# Reshaping a nanobody against a bacterial DUF1905 protein

The target, a bacterial DUF1905 domain-containing protein: VLKMPQVVCSVGEIFPGMHCLWVPDETVNSFGKQKRVIATAAKLQWHCAFNKSKTHGYYIYLNKEKFKELNLKNGSKIKIDFKADTTDLQ

The starting nanobody: QVKLEESGGGLVQAGGSLRLSCAASGSISGIATMGWFRQAPGKEREFVADIAIEGDYTYYADSVKGRFTIYRDNYKNTVYLQMNSLKPEDTAVYYCNAQDPSYGIDYWGQGTQVTVSS

A model of the two together, with the target as the first chain:
């Protein structure tokens, strides 16, 4: 089986107005306890974190600016490359 | 860093009411939700309620729906939990929680004891 570098995430909302990318469980599990990641989609790259929802699986939160920049629609899919973010939080 | 200070706990008779408060301070701009969890002796910490910092969205555990109300005062960066029709089963330490999903960080208060006597 070919190992794909990109992950297909579904666009959604945790609740109305709180945009997110739903991340497959196996993707998050492959990072172990590492929650902070760098996501890459098309031309954009940003720091983010895997979060666990109360009612669904894991997600990456998107603020309104990032949601607009990625030109996303709820229910659509987007390919994301994730890598561990080992930078220190200040 | 975010600091959470809970208050409002205490001893109350079954059927009574209490209001918990949680004041947030520090670097709070990244906080997306605040809420309450509780932990009774010998049990795991369980979700009670949360509220989005922007918009009108709230969410409650089934065990408290209709009895508890969460709301906020954005001027003071404070979240409240109004607890009505209290039952002995509500006895627990109540913890304020704030979530910064951009960094995947949960912040917790030190907890406030709620004891409901029969």

The site combines the target's strand residues Phe15, Met18 and Tyr61 with loop residues including Pro16, Lys35, Asn51, Lys54 and Leu89. Initially, the binder's CDR1 and CDR2 loops cover target Phe15, Pro16 and Met18, while CDR3 reaches target Tyr61, Asn51, Lys35 and Leu89. Binder Asp50 forms a salt bridge with target Lys54. Numbering is sequential along each chain, with no antibody scheme.

Every structure and outcome here is a computed prediction, with no assay behind it. In each round, a script makes substitutions in the parent, the best design so far.

## Round 1: S102E

What does glutamate do at CDR3 position 102? The modelled interface improves, and S102E is carried forward. Binder Ser102 only grazes target Cys48, Ala49 and Tyr61, whereas Glu102 rests against Tyr61. Its longer side chain probably offers the ring more surface.

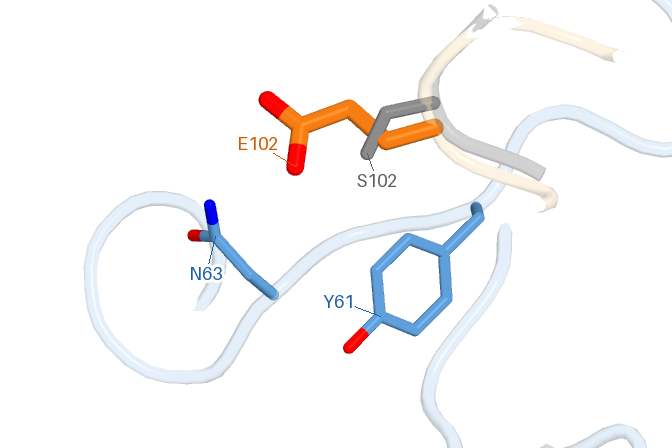
S102E near target Tyr61 and Asn63, with the old side chain gray, the new one orange and target residues blue. Only one of the repeated predictions is pictured each time, with dashes for its possible hydrogen bonds; some don't hold up in repeat predictions, and the text doesn't count them.

## Round 2: Y59R+G104R

How do arginines fare in CDR2 and CDR3? The modelled interface deteriorates sharply, so the parent stays. In the parent, binder Tyr59 lies against target Lys54 and Thr55, and Gly104 skims target Ala49 and Asn51. The variant cannot be placed reliably. Added bulk or positive charge near the target's lysines could be responsible.

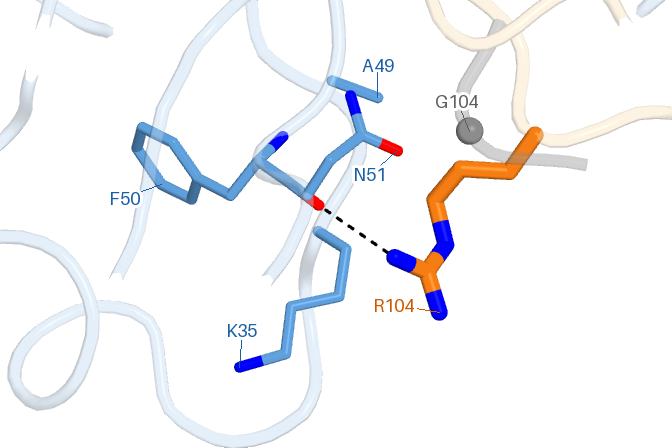
G104R with target Lys35, Ala49, Phe50 and Asn51.

## Round 3: A52P+E102S

What if proline enters CDR2 while position 102 reverts to serine? The variant is inferior by the score and is dropped. Binder Pro52 meets target Phe15 as alanine does, but Ser102 gives up the packing against target Tyr61. Binder Pro101 also leaves target Met18, and gains elsewhere, including binder Thr33 against that methionine, apparently fail to compensate.

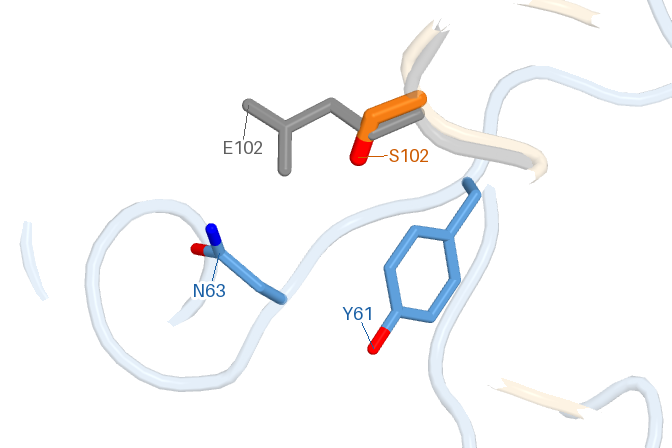
E102S beside target Tyr61 and Asn63.

## Round 4: G55S+E102S

And if that reversion comes with serine at CDR2 position 55? The modelled interface deteriorates, leaving the parent in place. In a shifted pose, binder Ser55 brushes target Pro16 and Ser102 forms a backbone hydrogen bond with target Ala49. However, binder residue 102 no longer packs against target Tyr61, nor binder Tyr59 against target Lys54, losses that may outweigh the new bond.

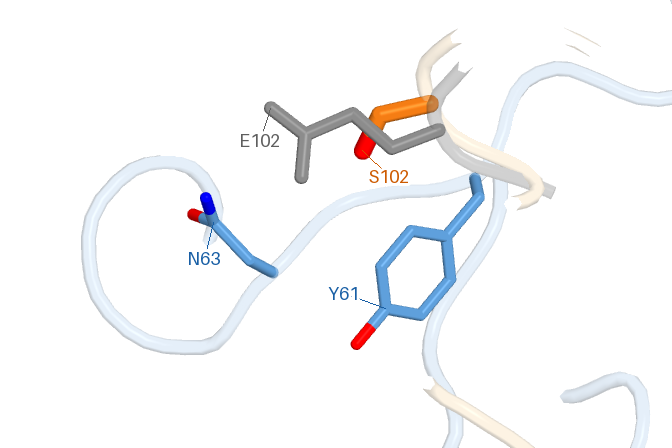
E102S with target Tyr61 and Asn63.

## Round 5: A32F+T33I

What comes of larger hydrophobic residues in CDR1? The score is essentially unchanged, and neither is kept. Binder Phe32 retains alanine's contact with target Met18 and adds target Tyr61, while Ile33 takes over threonine's place against target Phe15. Extra contact does not automatically improve a design.

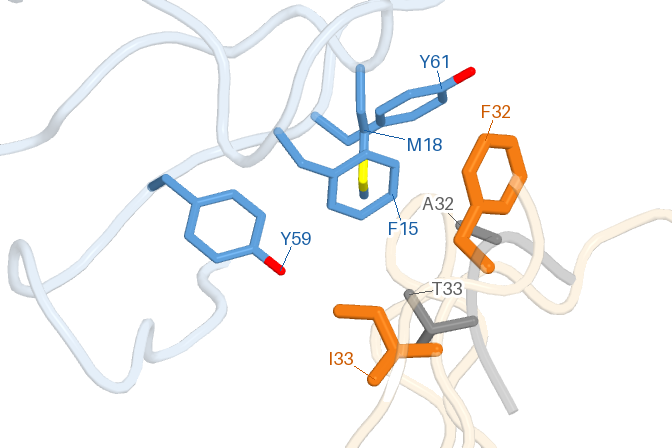
A32F+T33I among target Phe15, Met18, Tyr59 and Tyr61.

## Round 6: E54D+P101V+Y103T

How does a shorter CDR2 acid combine with two β-branched residues in CDR3? By the score, the combination is inferior, and it is discarded. Binder Asp54 loses glutamate's faint contact with target Phe15. Val101 preserves proline's contacts, including the backbone hydrogen bond to target Asn51, and Thr103 still meets target Leu89. The contacts explain little, though losing proline's rigidity may matter.

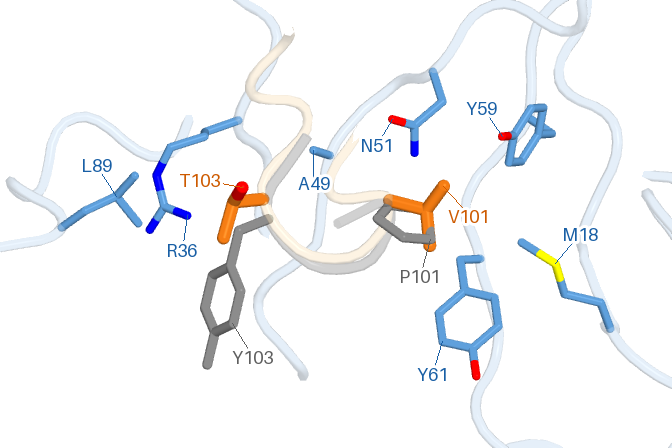
P101V+Y103T with target Met18, Asn51, Tyr61 and Leu89.

## Round 7: Y59T+Y103L

What happens when tyrosines in CDR2 and CDR3 become smaller residues? The modelled interface holds level, and the parent stays. Binder residue 59 gives up target Lys54 and Thr55, and Leu103 only skims target Leu89, where tyrosine packs. A new salt bridge from binder Glu54 to target Lys64, plus binder Tyr57 meeting target Pro16, may offset these losses.

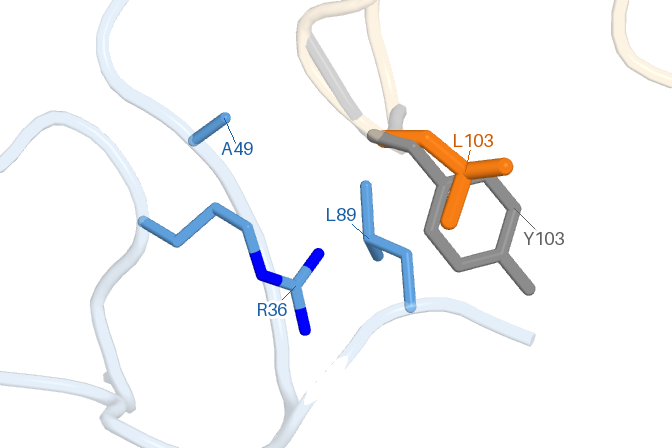
Y103L near target Arg36, Ala49 and Leu89.

## Round 8: T33I+A52D

What does isoleucine in CDR1 do alongside aspartate in CDR2? The modelled interface improves greatly, and both join the parent. Each position previously touches target Phe15 and now reaches Met18 as well. Binder Tyr57 gains target Pro16 and binder Tyr59 gains Phe15, while binder Ala32 and Pro101 ease away from Met18. Since T33I brings no gain alongside A32F, aspartate or the pairing probably matters, but neither substitution is isolated here.

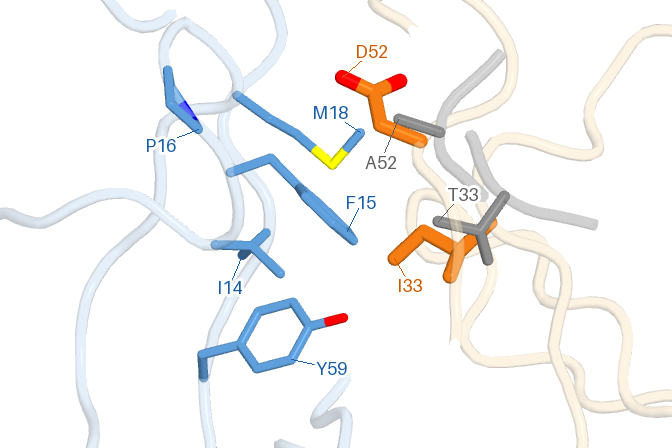
T33I+A52D with target Ile14, Phe15, Pro16 and Met18.

## Round 9: Y57N+E102Y+G104F

What if CDR2 loses an aromatic ring and CDR3 gains two? The result is far inferior by the score and is set aside. No dependable pose emerges. The parent uses all three positions: Tyr57 against target Phe15 and Pro16, Glu102 against target Tyr61, and the Gly104 backbone hydrogen-bonded to target Lys35. Any of the substitutions could be responsible.

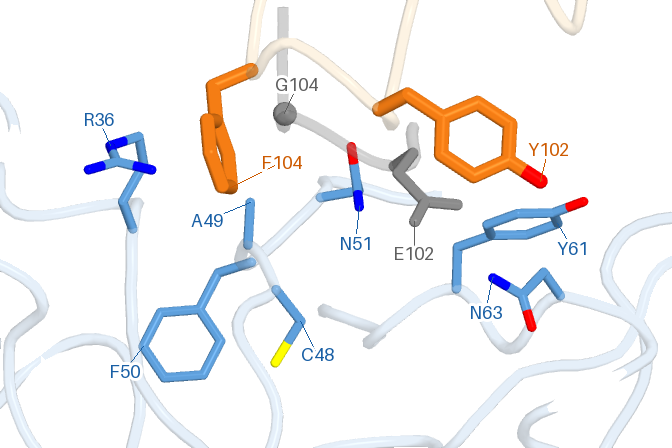
E102Y+G104F laid onto the parent's pose, near target Ala49, Asn51 and Tyr61.

## Round 10: A32L+G55T+T58V

How does leucine in CDR1 fare with threonine and valine in CDR2? This design is superior by the score and becomes the parent. Where binder Ala32 only brushes target Met18, Leu32 settles against target Tyr61. Binder Thr55 and Val58 make no lasting target contact. Leucine's packing is a plausible explanation, although the other two could help by shaping CDR2.

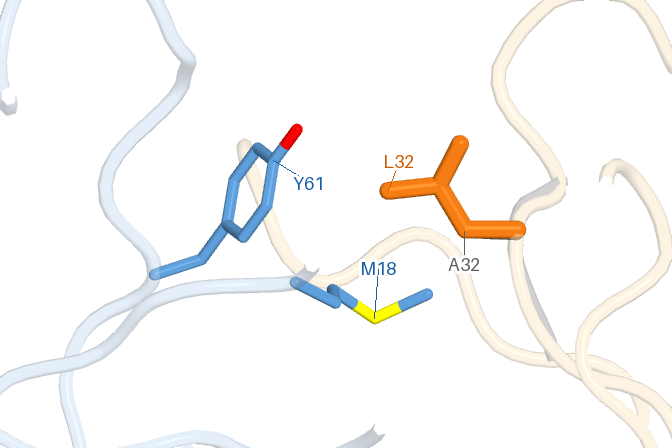
A32L with target Met18 and Tyr61.

## Round 11: I33V

Does trimming one carbon from CDR1 position 33 matter? The score hardly moves, and Ile33 stays. Binder Val33 reaches target Phe15 and Met18 just as isoleucine does, suggesting that either branched hydrophobic side chain suits this patch.

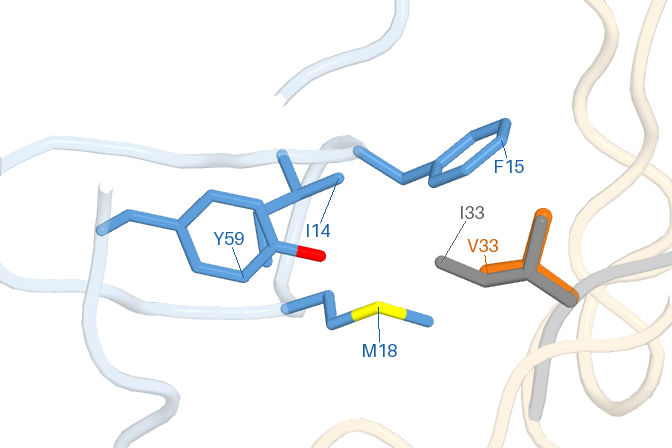
I33V beside target Ile14, Phe15, Met18 and Tyr59.

## Round 12: D50W+G104Y+I105Y

What follows from three new aromatics across CDR2 and CDR3? The modelled interface deteriorates severely, and none is retained. The variant has no trustworthy pose. Tryptophan cannot reproduce binder Asp50's salt bridge to target Lys54, and tyrosine may crowd the spot where Gly104 bonds to target Lys35. Binder Ile105 has no stable target contact to lose.

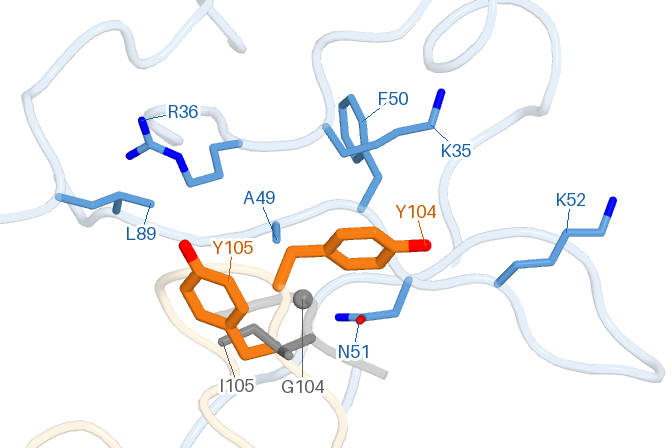
G104Y+I105Y near target Lys35, Arg36, Asn51 and Leu89.

## Round 13: Y59F

What is the effect of removing the hydroxyl from binder Tyr59 in CDR2? The two designs are about even by the score, so tyrosine remains. Either ring lies against target Phe15 and Lys54, which suggests the hydroxyl contributes little.

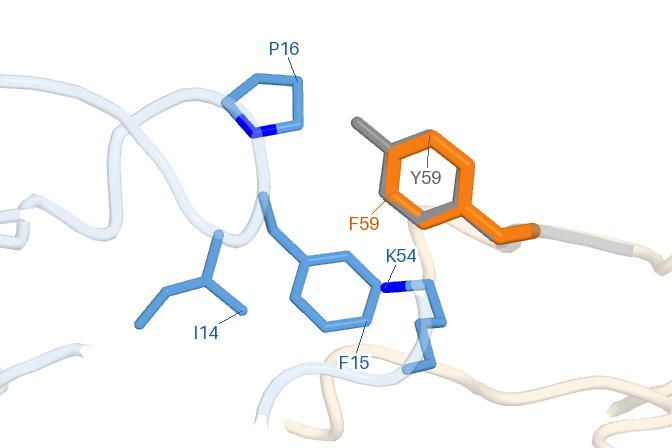
Y59F with target Ile14, Phe15, Pro16 and Lys54.

## Round 14: L32H+I33F

How does CDR1 respond to two neighboring rings? A steep deterioration of the modelled interface follows, and the parent stands. In the parent, Leu32 meets target Tyr61 and Ile33 covers target Phe15 and Met18. The variant's placement is uncertain, so crowding by phenylalanine and a poor fit for polar histidine remain conjectures.

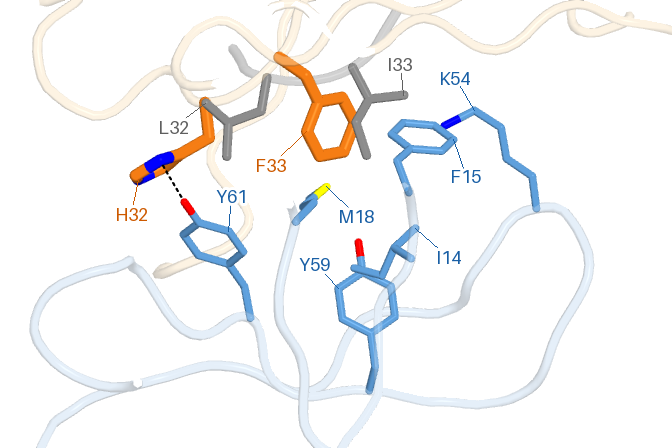
L32H+I33F among target Phe15, Met18, Tyr59 and Tyr61.

## Round 15: L32F+Y59W+Y103L

What about one hydrophobic substitution in each CDR? The design is much inferior by the score and goes no further. Binder Phe32 keeps target Tyr61, but Trp59 trades target Phe15 and Lys54 for Thr55, and Leu103 loosens from target Leu89. Phe32 and Leu103 each appear in earlier neutral variants, making tryptophan the likeliest cause, though the parent has since changed.

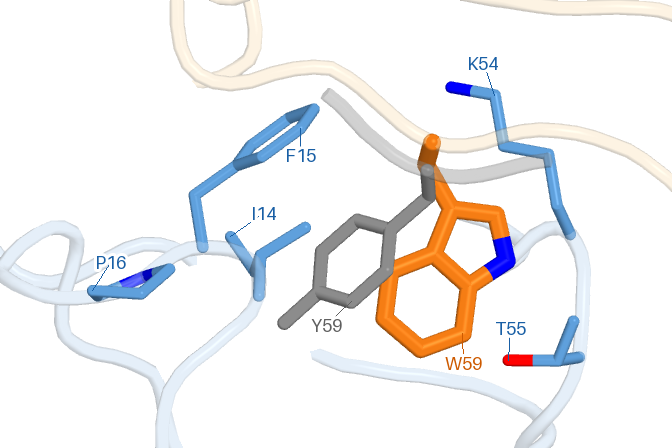
Y59W near target Phe15, Pro16, Lys54 and Thr55.

## Round 16: D52I

What if isoleucine replaces the aspartate at CDR2 position 52? The modelled interface deteriorates greatly, so Asp52 stays. Binder Ile52 still touches target Phe15 and Met18, and Leu32 gains Met18. Yet binder Ile33 and Asp50 both lose target Phe15, and Asp50 stops packing against target Lys54. The bulkier, β-branched side chain may displace its neighbors, even on a hydrophobic patch that seems to suit it.

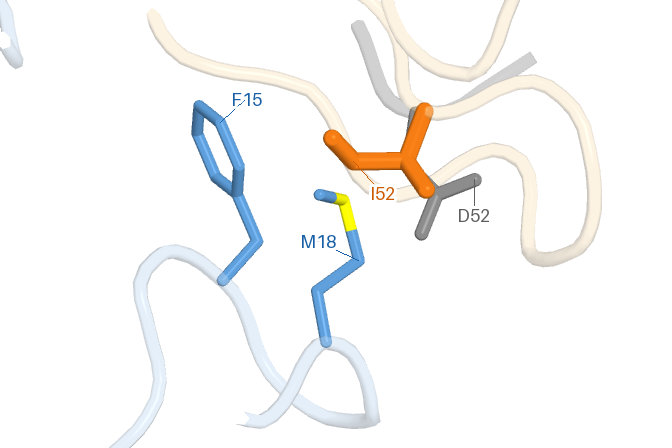
D52I beside target Phe15 and Met18.

## Round 17: D52P+E102G

How do proline in CDR2 and glycine in CDR3 fare together? The pair is inferior by the score and is not adopted. Binder Pro52 keeps target Phe15 but loses Met18, which binder Leu32 picks up. Gly102 has no side chain to lay against target Tyr61, and binder Asp50 slips off target Phe15. Thinner packing in either loop could explain the result.

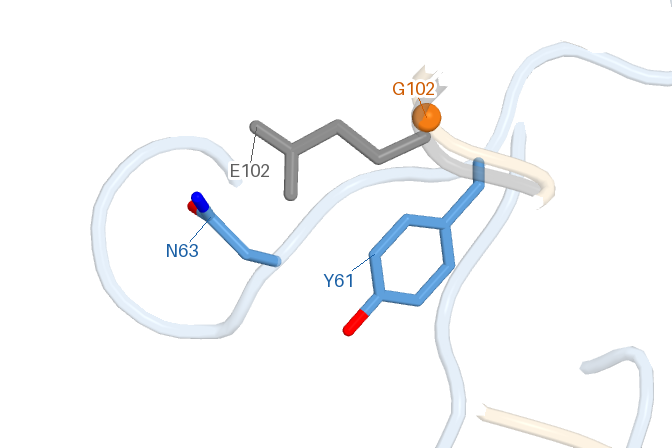
E102G near target Tyr61 and Asn63.

## The final design: A32L+T33I+A52D+G55T+T58V+S102E

The best design comes from round 10 and includes the substitutions from rounds 1 and 8. It is far superior to the start by the score, and its interface is predicted with confidence.

Its sequence: QVKLEESGGGLVQAGGSLRLSCAASGSISGILIMGWFRQAPGKEREFVADIDIETDYVYYADSVKGRFTIYRDNYKNTVYLQMNSLKPEDTAVYYCNAQDPEYGIDYWGQGTQVTVSS

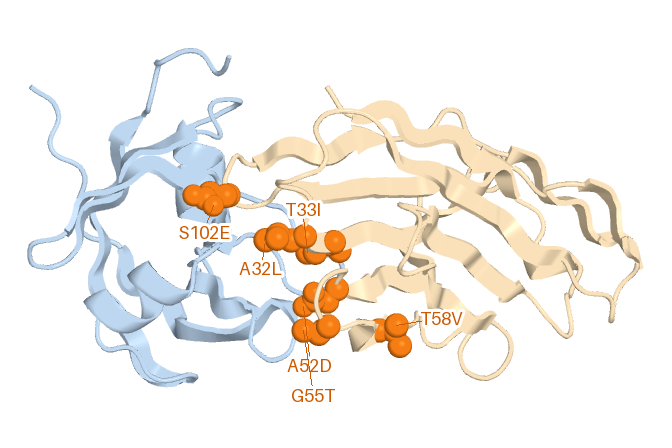
The final complex, with the target pale blue, the binder pale orange and side chains that differ from the start as orange spheres.

## What this target wants from a binder

The predictions favor close, shared coverage of target Phe15 and Met18. Binder position 33 suits isoleucine or valine, and position 52 strongly prefers aspartate to isoleucine. Binder Tyr57 extends the coverage to target Pro16, while tyrosine or phenylalanine at binder position 59 spans target Phe15 and Lys54. That lysine also meets the binder's framework Phe47 and pairs with its Asp50.

Around target Tyr61, the favored arrangement has binder Leu32, Pro101 and Glu102, with glutamate's advantage over serine shown in isolation. The backbones of binder Pro101 and Gly104 hydrogen-bond to target Asn51 and Lys35 respectively, and binder Tyr103 rests on target Leu89.

The predictions discourage large residues at binder position 104, tryptophan at 50 or 59, proline at 52, and histidine at 32 paired with phenylalanine at 33. These warnings come from combined substitutions, so individual blame is uncertain. Overall, the models favor moderate increases in size that reach the target while leaving room for neighboring side chains.